The target was a metalloregulator ArsR/SmtB family transcription factor from Pseudonocardiaceae: MRSDDAISAAGLFKALADPVRVQLVALVRQAPAGEACFCDLADEFDMPQSSLSHHLKILVTAGVLSRERRGTWSWYRIEPGPLETLESLLQPGGPFREHPEDMARRGRCD

The starting nanobody, numbered sequentially along its chain, was: DVQLVESGGGLVQAGGSLRLSCAASGFTVSDYRMYWGRQAPGKGREWVSGISRLRGRTAYASSVKGRFTISRDNAKNTLYLQMNNLKPEDTALYYCVKNDDPSGSIDKLPEVLAYWGQGTQVTVSS

A model of the two together, with the target as the first chain:
Amino acid sequence: MRSDDAISAAGLFKALADPVRVQLVALVRQAPAGEACFCDLADEFDMPQSSLSHHLKILVTAGVLSRERRGTWSWYRIEPGPLETLESLLQPGGPFREHPEDMARRGRCD
Amino acid sequence: DVQLVESGGGLVQAGGSLRLSCAASGFTVSDYRMYWGRQAPGKGREWVSGISRLRGRTAYASSVKGRFTISRDNAKNTLYLQMNNLKPEDTALYYCVKNDDPSGSIDKLPEVLAYWGQGTQVTVSS
Repeated sequence: MRSDDAISAAGLFKALADPVRVQLVALVRQAPAGEACFCDLADEFDMPQSSLSHHLKILVTAGVLSRERRGTWSWYRIEPGPLETLESLLQPGGPFREHPEDMARRGRCD
Repeated sequence: DVQLVESGGGLVQAGGSLRLSCAASGFTVSDYRMYWGRQAPGKGREWVSGISRLRGRTAYASSVKGRFTISRDNAKNTLYLQMNNLKPEDTALYYCVKNDDPSGSIDKLPEVLAYWGQGTQVTVSS
């Protein structure tokens, strides 16, 4: 894994290292048409709007979500690139996991 | 066209229970904030309960919390209000409300872009 790739991956993990932010990504993903406005997301959390806005800003700055202002409220969508990056780290043969065929060849003693 | 048809009201003794239904057509209930509101004789409209569209998080007026439960059945496209331990002050015309305004909130009745049913009467005798 190259140094630039490790820096980028660490940034994504940091952005997702909070239960509220994990829930926010899931809510936006499950929303109709894959997008949700701030007001819809605010309905789902018992916290001040400023706290929720802070969490969303972290996700947008990291590139996990995109934000678009539409009238009074911002709308949020999932950016596919960061999720694909995280998926590739965890796939067999990726930087975190051996390919199953390589594991079978080596046996179970590591 | 949007339609909201309430039913299940009636006369009930204090301490009794009723379940109100709101049959919706022209839209999918789970795509919108939905509410129950009520209006007692000579009073303004009062927010009773709301349900969020994304996860179905519920909210209640303090006067009904612990006694009333809002729910929805997406297969029947129907909103419900289970009312337990009814009191004479719960006597009112109960309305199902749909909110089209994305800037709204589930903890108050919408002022604009709202659709209201005709209502179902609930009368609680002492």

Every structure and binding outcome here was computed, and none was measured.

The first candidate carried G56V in the binder's CDR2, where Gly56 only grazed the target's Glu44. Predicted binding was sharply reduced, and no reliable complex emerged. So slight a contact explained little, though the loop may have needed a backbone shape that glycine adopts more easily than valine.

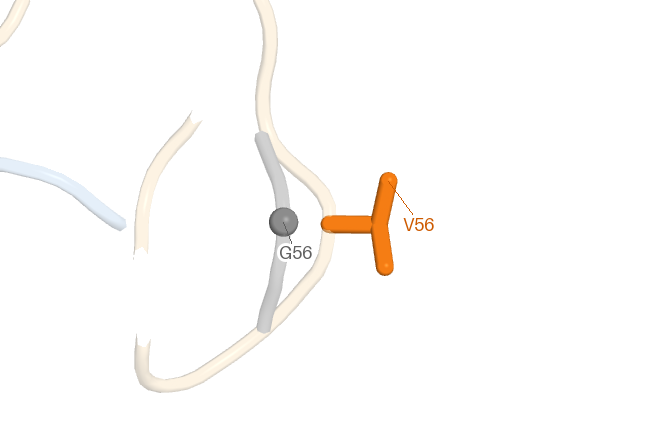
G56V, with no target residue near enough to draw; close-ups show old side chains in gray, new ones in orange and target residues in blue. Here and below, any dashes link polar atoms that lie close in one sampled model; only those that persist from model to model count as bonds in the text.

Next came R57F in CDR2 and S103Y in CDR3. Arg57 had hydrogen-bonded to the backbone of the target's Asp43 and rested against its Glu44, while Ser103 touched the target's Trp73. The calculation disfavored the pair and left the pose uncertain. Phenylalanine may have suited those acidic neighbors poorly, but neither change was isolated.

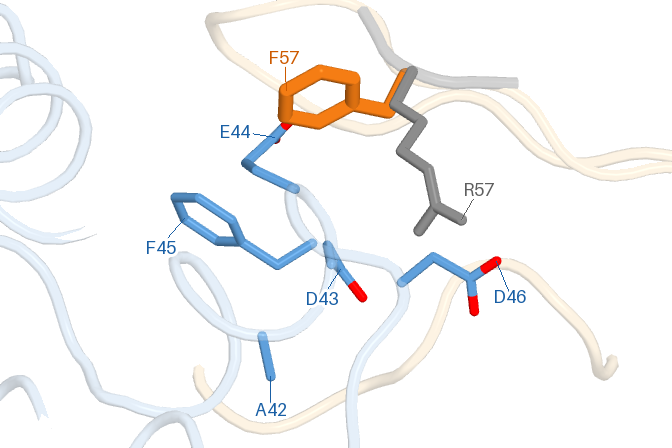
R57F, laid onto the earlier design's pose, beside target residues Ala42 to Asp46.

The third candidate combined L54P with S103N. In CDR2, Leu54 had lain against the target's Asp40 and Glu44, and Ser103 still met its Trp73. This design was predicted to bind far more weakly, with no dependable placement. Proline could have distorted the loop and removed leucine's packing, although asparagine may have contributed.

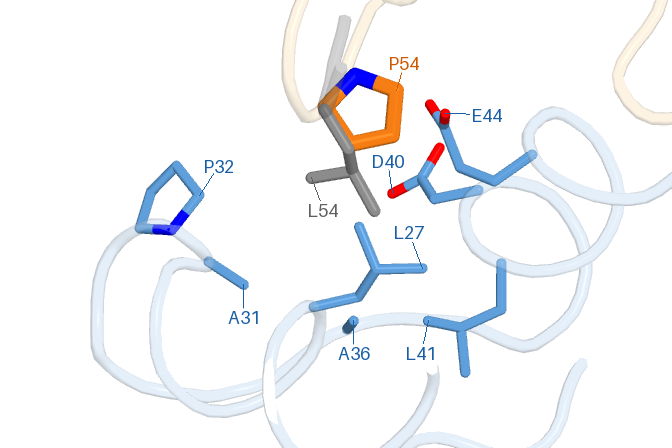
L54P among target residues including Leu27, Asp40 and Glu44.

Two CDR3 changes followed, S103Y and D107R, replacing the serine beside the target's Trp73 and an aspartate with no steady partner. Predicted binding was improved, and this candidate became the incumbent.

Tyr103 spread across the target's Cys37, Cys39 and the strand residues Trp73 and Trp75. Arg107 formed a salt bridge with the target's Asp46 and a hydrogen bond to its Asp43 backbone, while the binder's Arg57 moved its backbone bond from Asp43 to Glu44. Both changes made chemical sense, with a ring covering a nonpolar patch and a positive charge facing an acidic one, but their shares were unknown.

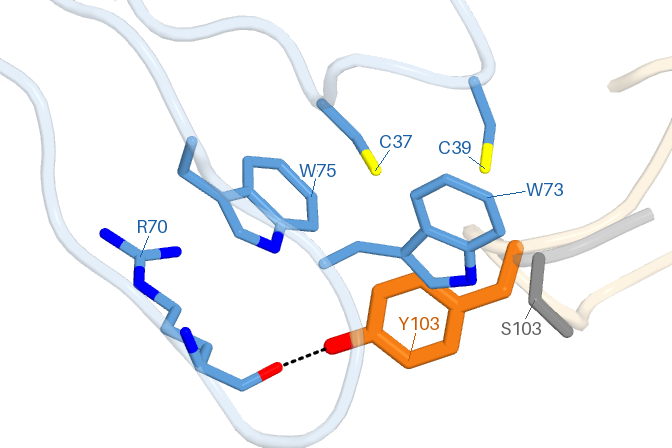
S103Y with the target's Cys37, Cys39, Arg70, Trp73 and Trp75.

G104T and R107G were then tried in CDR3. Gly104 had skimmed the target's Cys39 and Asp43, and Arg107 held its Asp46 and the Asp43 backbone. Together they were predicted to impair binding. Neither new residue found a lasting contact, and the binder's Tyr103 slipped off the target's Trp75. CDR2 rearranged its backbone bonds, apparently without making up for these losses.

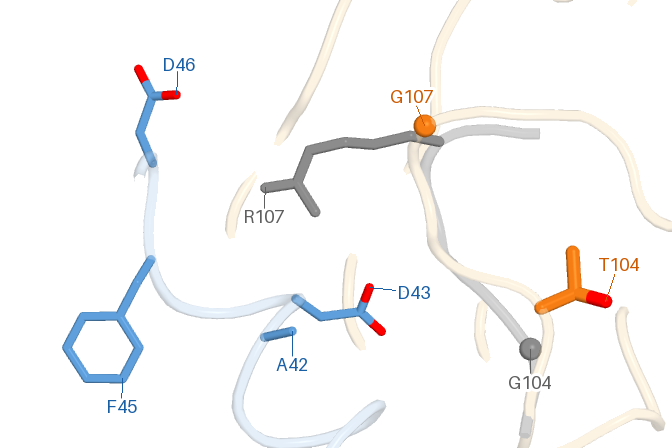
R107G and G104T near the target's Ala42, Asp43, Phe45 and Asp46.

The sixth candidate paired R33Y in CDR1 with R107K. Arg33 had formed salt bridges with Asp40 and Asp43 on a target helix and bonded to the Cys39 backbone there; Arg107 reached the target's Asp43 and Asp46. The calculation strongly disfavored this design, which had no trustworthy pose. Lysine kept its position positive, so the charge lost at 33 was the likelier cause.

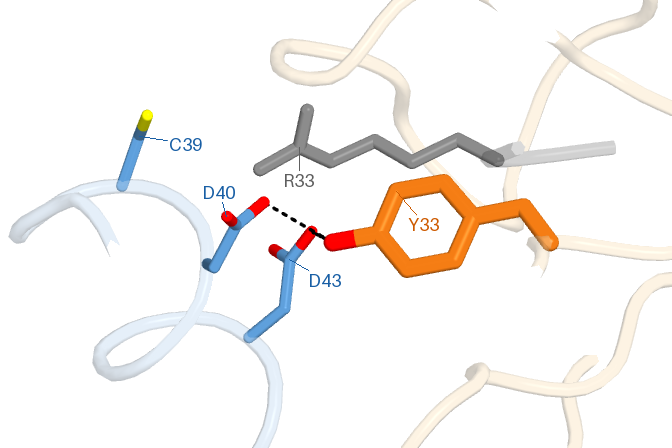
R33Y with the target's Cys39, Asp40 and Asp43.

With S52T and S105D, the changes fell in CDR2 and CDR3. Ser52 had nestled against the target's Asp43 and hydrogen-bonded to its Glu44, while Ser105 just brushed Asp43. Predicted binding was greatly reduced, and the binder could not be placed with confidence. Threonine's extra methyl may have crowded a tight site, or the new aspartate may have been repelled.

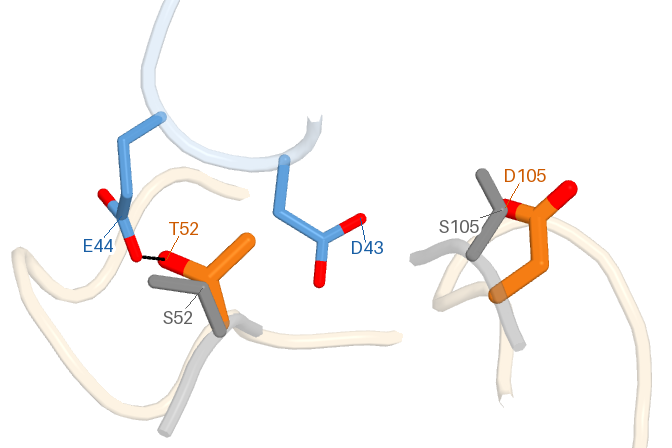
S52T and S105D beside the target's Asp43 and Glu44.

The eighth candidate brought R57K and R107D. In the incumbent, both arginines paired with the target's Asp46; Arg57 also packed against Glu44 and bonded to its backbone, as Arg107 bonded to that of Asp43. The result was predicted to bind more weakly. Lys57 kept the salt bridge and packing, but Asp107 made no stable contact, suggesting that the charge reversal was the costlier change.

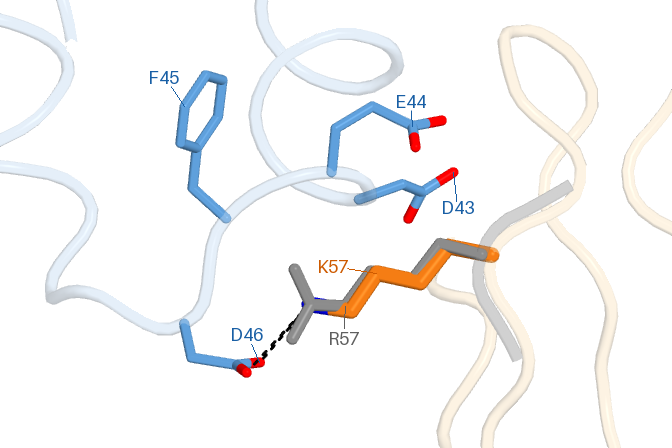
R57K with the target's Asp43, Glu44, Phe45 and Asp46.

Y103I was tested alone, replacing the ring that covered the target's Cys37, Cys39, Trp73 and Trp75. It was predicted to impair binding. Isoleucine retained the tryptophans and Cys37 but missed Cys39, and a new salt bridge from the binder's Arg107 to the target's Asp43 did not compensate. The patch seemed to prefer a broad, flat side chain.

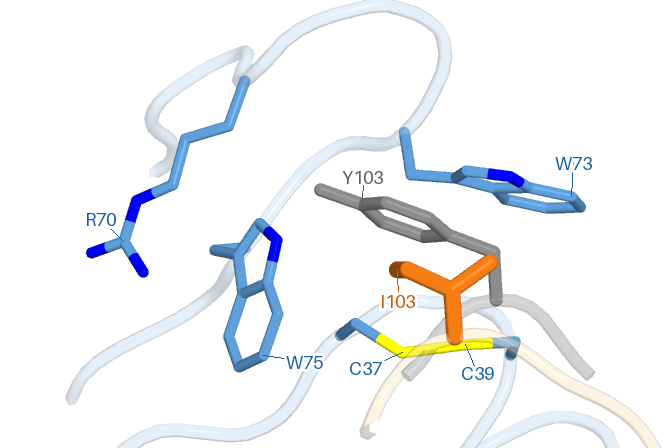
Y103I facing the target's Cys37, Cys39, Arg70, Trp73 and Trp75.

R57K then appeared by itself, at the arginine that engaged the target's Glu44 and Asp46. The calculation favored it, making it the new incumbent. Lys57 gave up the backbone bond, kept the salt bridge and lay against both Asp43 and Glu44, while the binder's Arg107 also settled against Asp43. The slimmer cation perhaps fitted better beside Arg107. This also implicated R107D in the eighth candidate's decline.

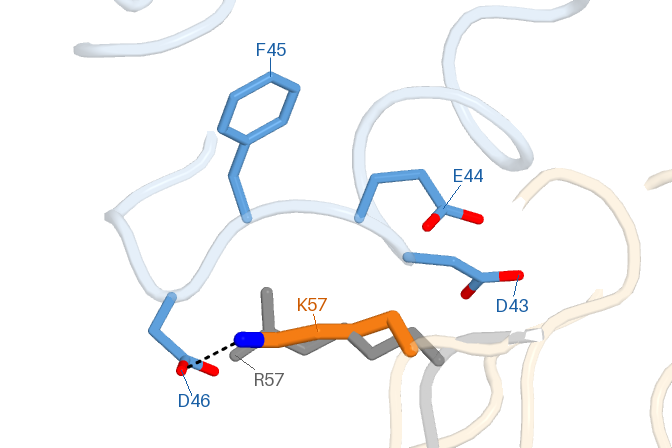
R57K alongside target residues Asp43 to Asp46.

The eleventh candidate joined Y103I to G104L. Tyr103 had covered the target's cysteine and tryptophan patch, with Gly104 lightly touching its Cys39 and Asp43. Predicted binding was severely reduced, leaving no credible pose. Isoleucine had already been disfavored alone, and leucine may have added bulk where the loop had little room.

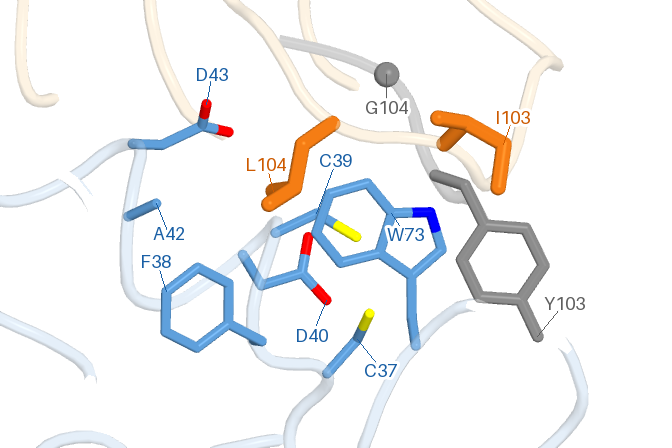
Y103I and G104L, laid onto the earlier design's pose, near target residues including Cys39, Asp43 and Trp73.

K57I and I106P came next. Lys57 had contacted the target's Asp43, Glu44 and Asp46, while Ile106 in CDR3 leaned on Asp43 and bonded to it through its own backbone. This pair was predicted to impair binding heavily, and the docking was unresolved. Isoleucine could form no salt bridge and proline had no backbone NH to donate, so either might have been responsible.

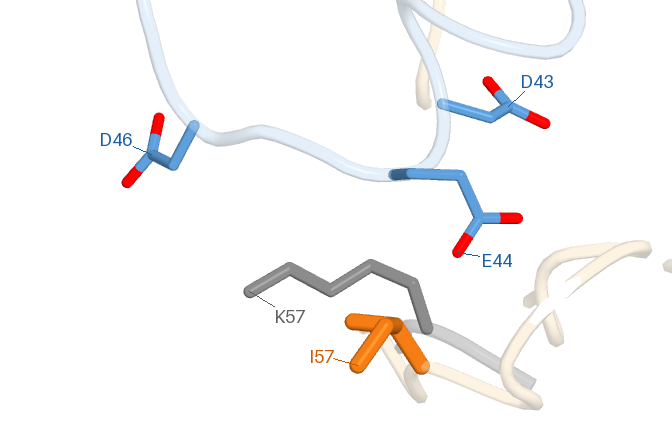
K57I with the target's Asp43, Glu44 and Asp46.

The thirteenth candidate made conservative changes, R53K in CDR2 and I106L. Arg53 had formed a salt bridge with the target's Asp40, and Ile106 sat on its Asp43. The design was disfavored by the calculation. Both replacements kept those interactions, and only the binder's Arg107 lost its packing on Asp43, so the contacts offered little explanation.

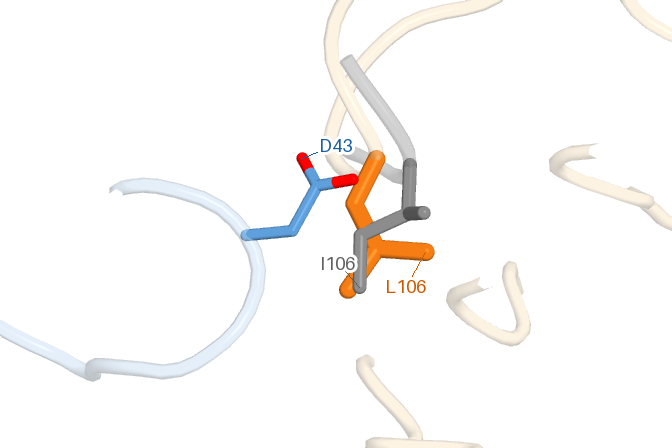
I106L against the target's Asp43.

Y103I and I106L were then combined, altering the residue over the target's tryptophans and the one on its Asp43. This candidate was predicted to bind much more weakly and had no convincing pose. Each change had appeared in a disfavored design, and together they may have unsettled CDR3.

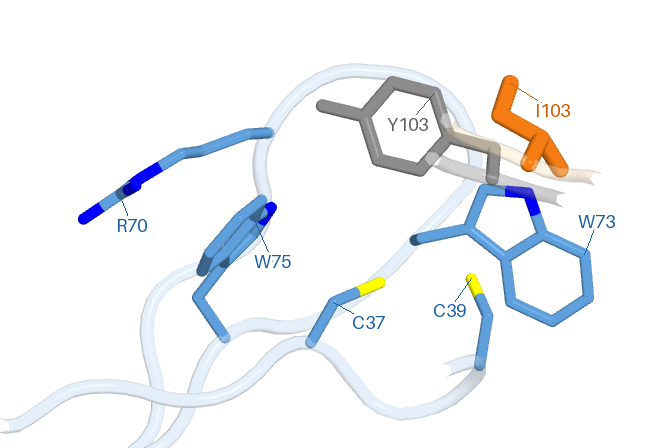
Y103I, laid onto the earlier design's pose, with the target's Cys37, Cys39, Arg70, Trp73 and Trp75.

Next were Y103S and R107G. Tyr103 had spanned the nonpolar patch, and Arg107 by now bonded to the backbone of the target's Ala42, Asp43 and Phe45, besides pairing with Asp46. Predicted binding was reduced by a wide margin. Ser103 reached only the target's Trp73 and Gly107 held nothing steadily, probably depriving CDR3 of much of its grip.

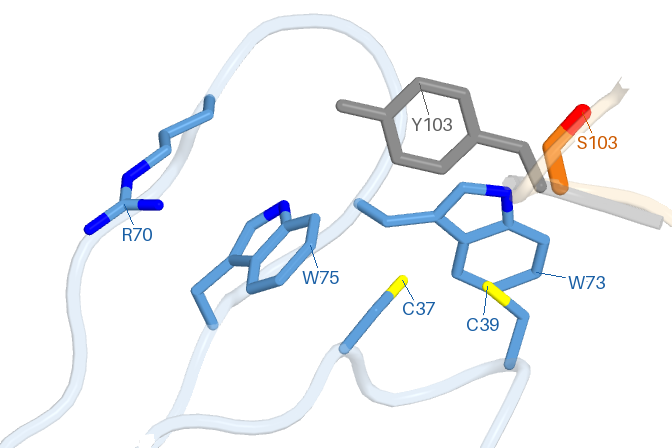
Y103S with the target's Cys37, Cys39, Arg70, Trp73 and Trp75.

The sixteenth candidate carried R55Q in CDR2 and P102I in CDR3. Arg55 had touched the target's Leu27 and bonded through its backbone to Glu44, while Pro102 scarcely met the target's Cys39 and Asp40. The pair was predicted to improve binding and took over as the incumbent.

Gln55 kept the old contacts and added packing on Glu44, suggesting that charge was dispensable there. Ile102 reached the target's Trp75, extending the nonpolar contact, although the binder's Arg107 no longer packed on Asp43. Either change could have supplied the gain.

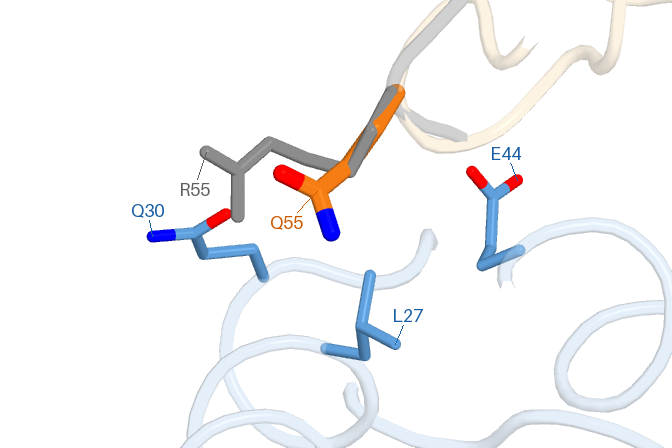
R55Q with the target's Leu27, Gln30 and Glu44.

R33F and R107S followed. Arg33 had engaged the target's Cys39, Asp40 and Asp43, and Arg107 its Asp46 and the neighboring backbone. The calculation weighed heavily against this candidate and gave no reliable arrangement. Removing both positive charges opposite an acidic surface was a plausible cause.

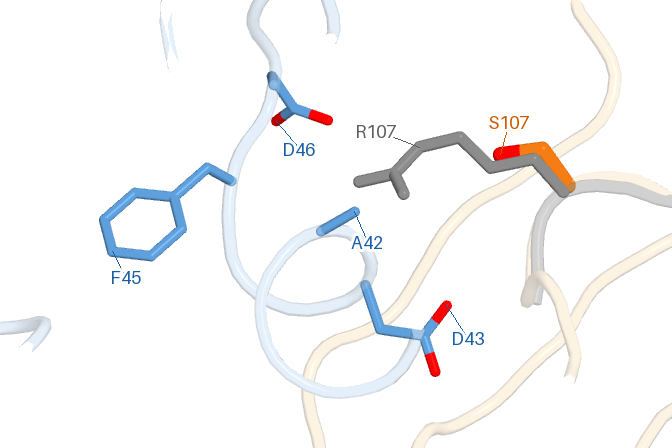
R107S, laid onto the earlier design's pose, beside the target's Ala42, Asp43, Phe45 and Asp46.

R33E stood alone in the eighteenth candidate, replacing the arginine that bridged the target's Asp40 and Asp43. It was predicted to bind far more weakly, without a settled pose. Glutamate presumably turned attraction into repulsion. The uncharged rings tried here had also fared badly, though alongside other changes.

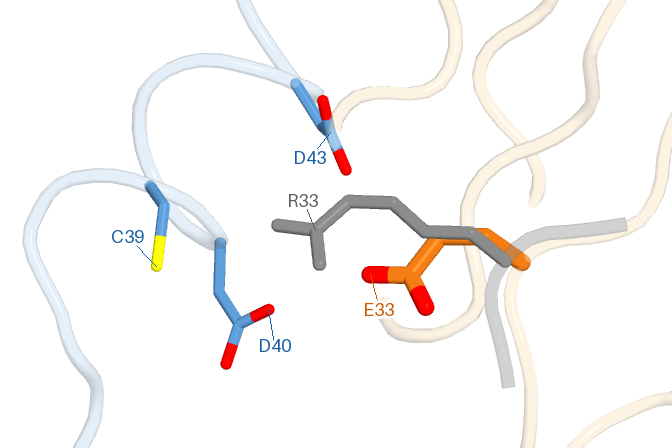
R33E facing the target's Cys39, Asp40 and Asp43.

The best design overall was therefore the sixteenth candidate, which had accumulated R55Q, R57K, P102I, S103Y and D107R. Its predicted binding was greatly improved over the start, although the modelled interface was only moderately confident.

Its sequence was: DVQLVESGGGLVQAGGSLRLSCAASGFTVSDYRMYWGRQAPGKGREWVSGISRLQGKTAYASSVKGRFTISRDNAKNTLYLQMNNLKPEDTALYYCVKNDDIYGSIRKLPEVLAYWGQGTQVTVSS

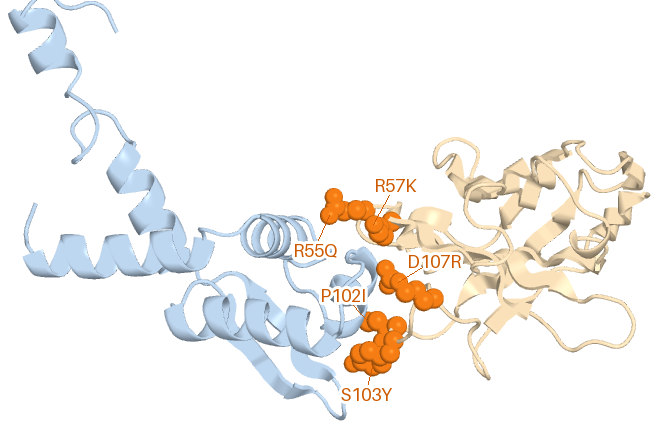
The final complex, with the target pale blue, the binder pale orange and side chains that differ from the start as orange spheres.

What the predictions favored against this target was positive charge along its acidic stretch of Asp40, Asp43, Glu44 and Asp46. On the binder, that meant Arg33 between Asp40 and Asp43, Arg53 at Asp40, and Lys57 and Arg107 at Asp46, with Arg107 also bonding to the target's backbone. The binder's Ser52, Leu54, Gln55 and Ile106 filled in around that stretch with packing and hydrogen bonds. The target's neighboring cysteine and tryptophan patch was best served by an aromatic ring at binder position 103, accompanied by nonpolar Ile102.

The calculations argued against an acidic residue at binder position 33 or 107, a smaller side chain at 103, and valine in place of Gly56. With less certainty, because the changes came in pairs, they also discouraged removing the charge at 33, 57 or 107, enlarging Ser52 or Gly104, placing aspartate at 105, and introducing proline at 54 or 106.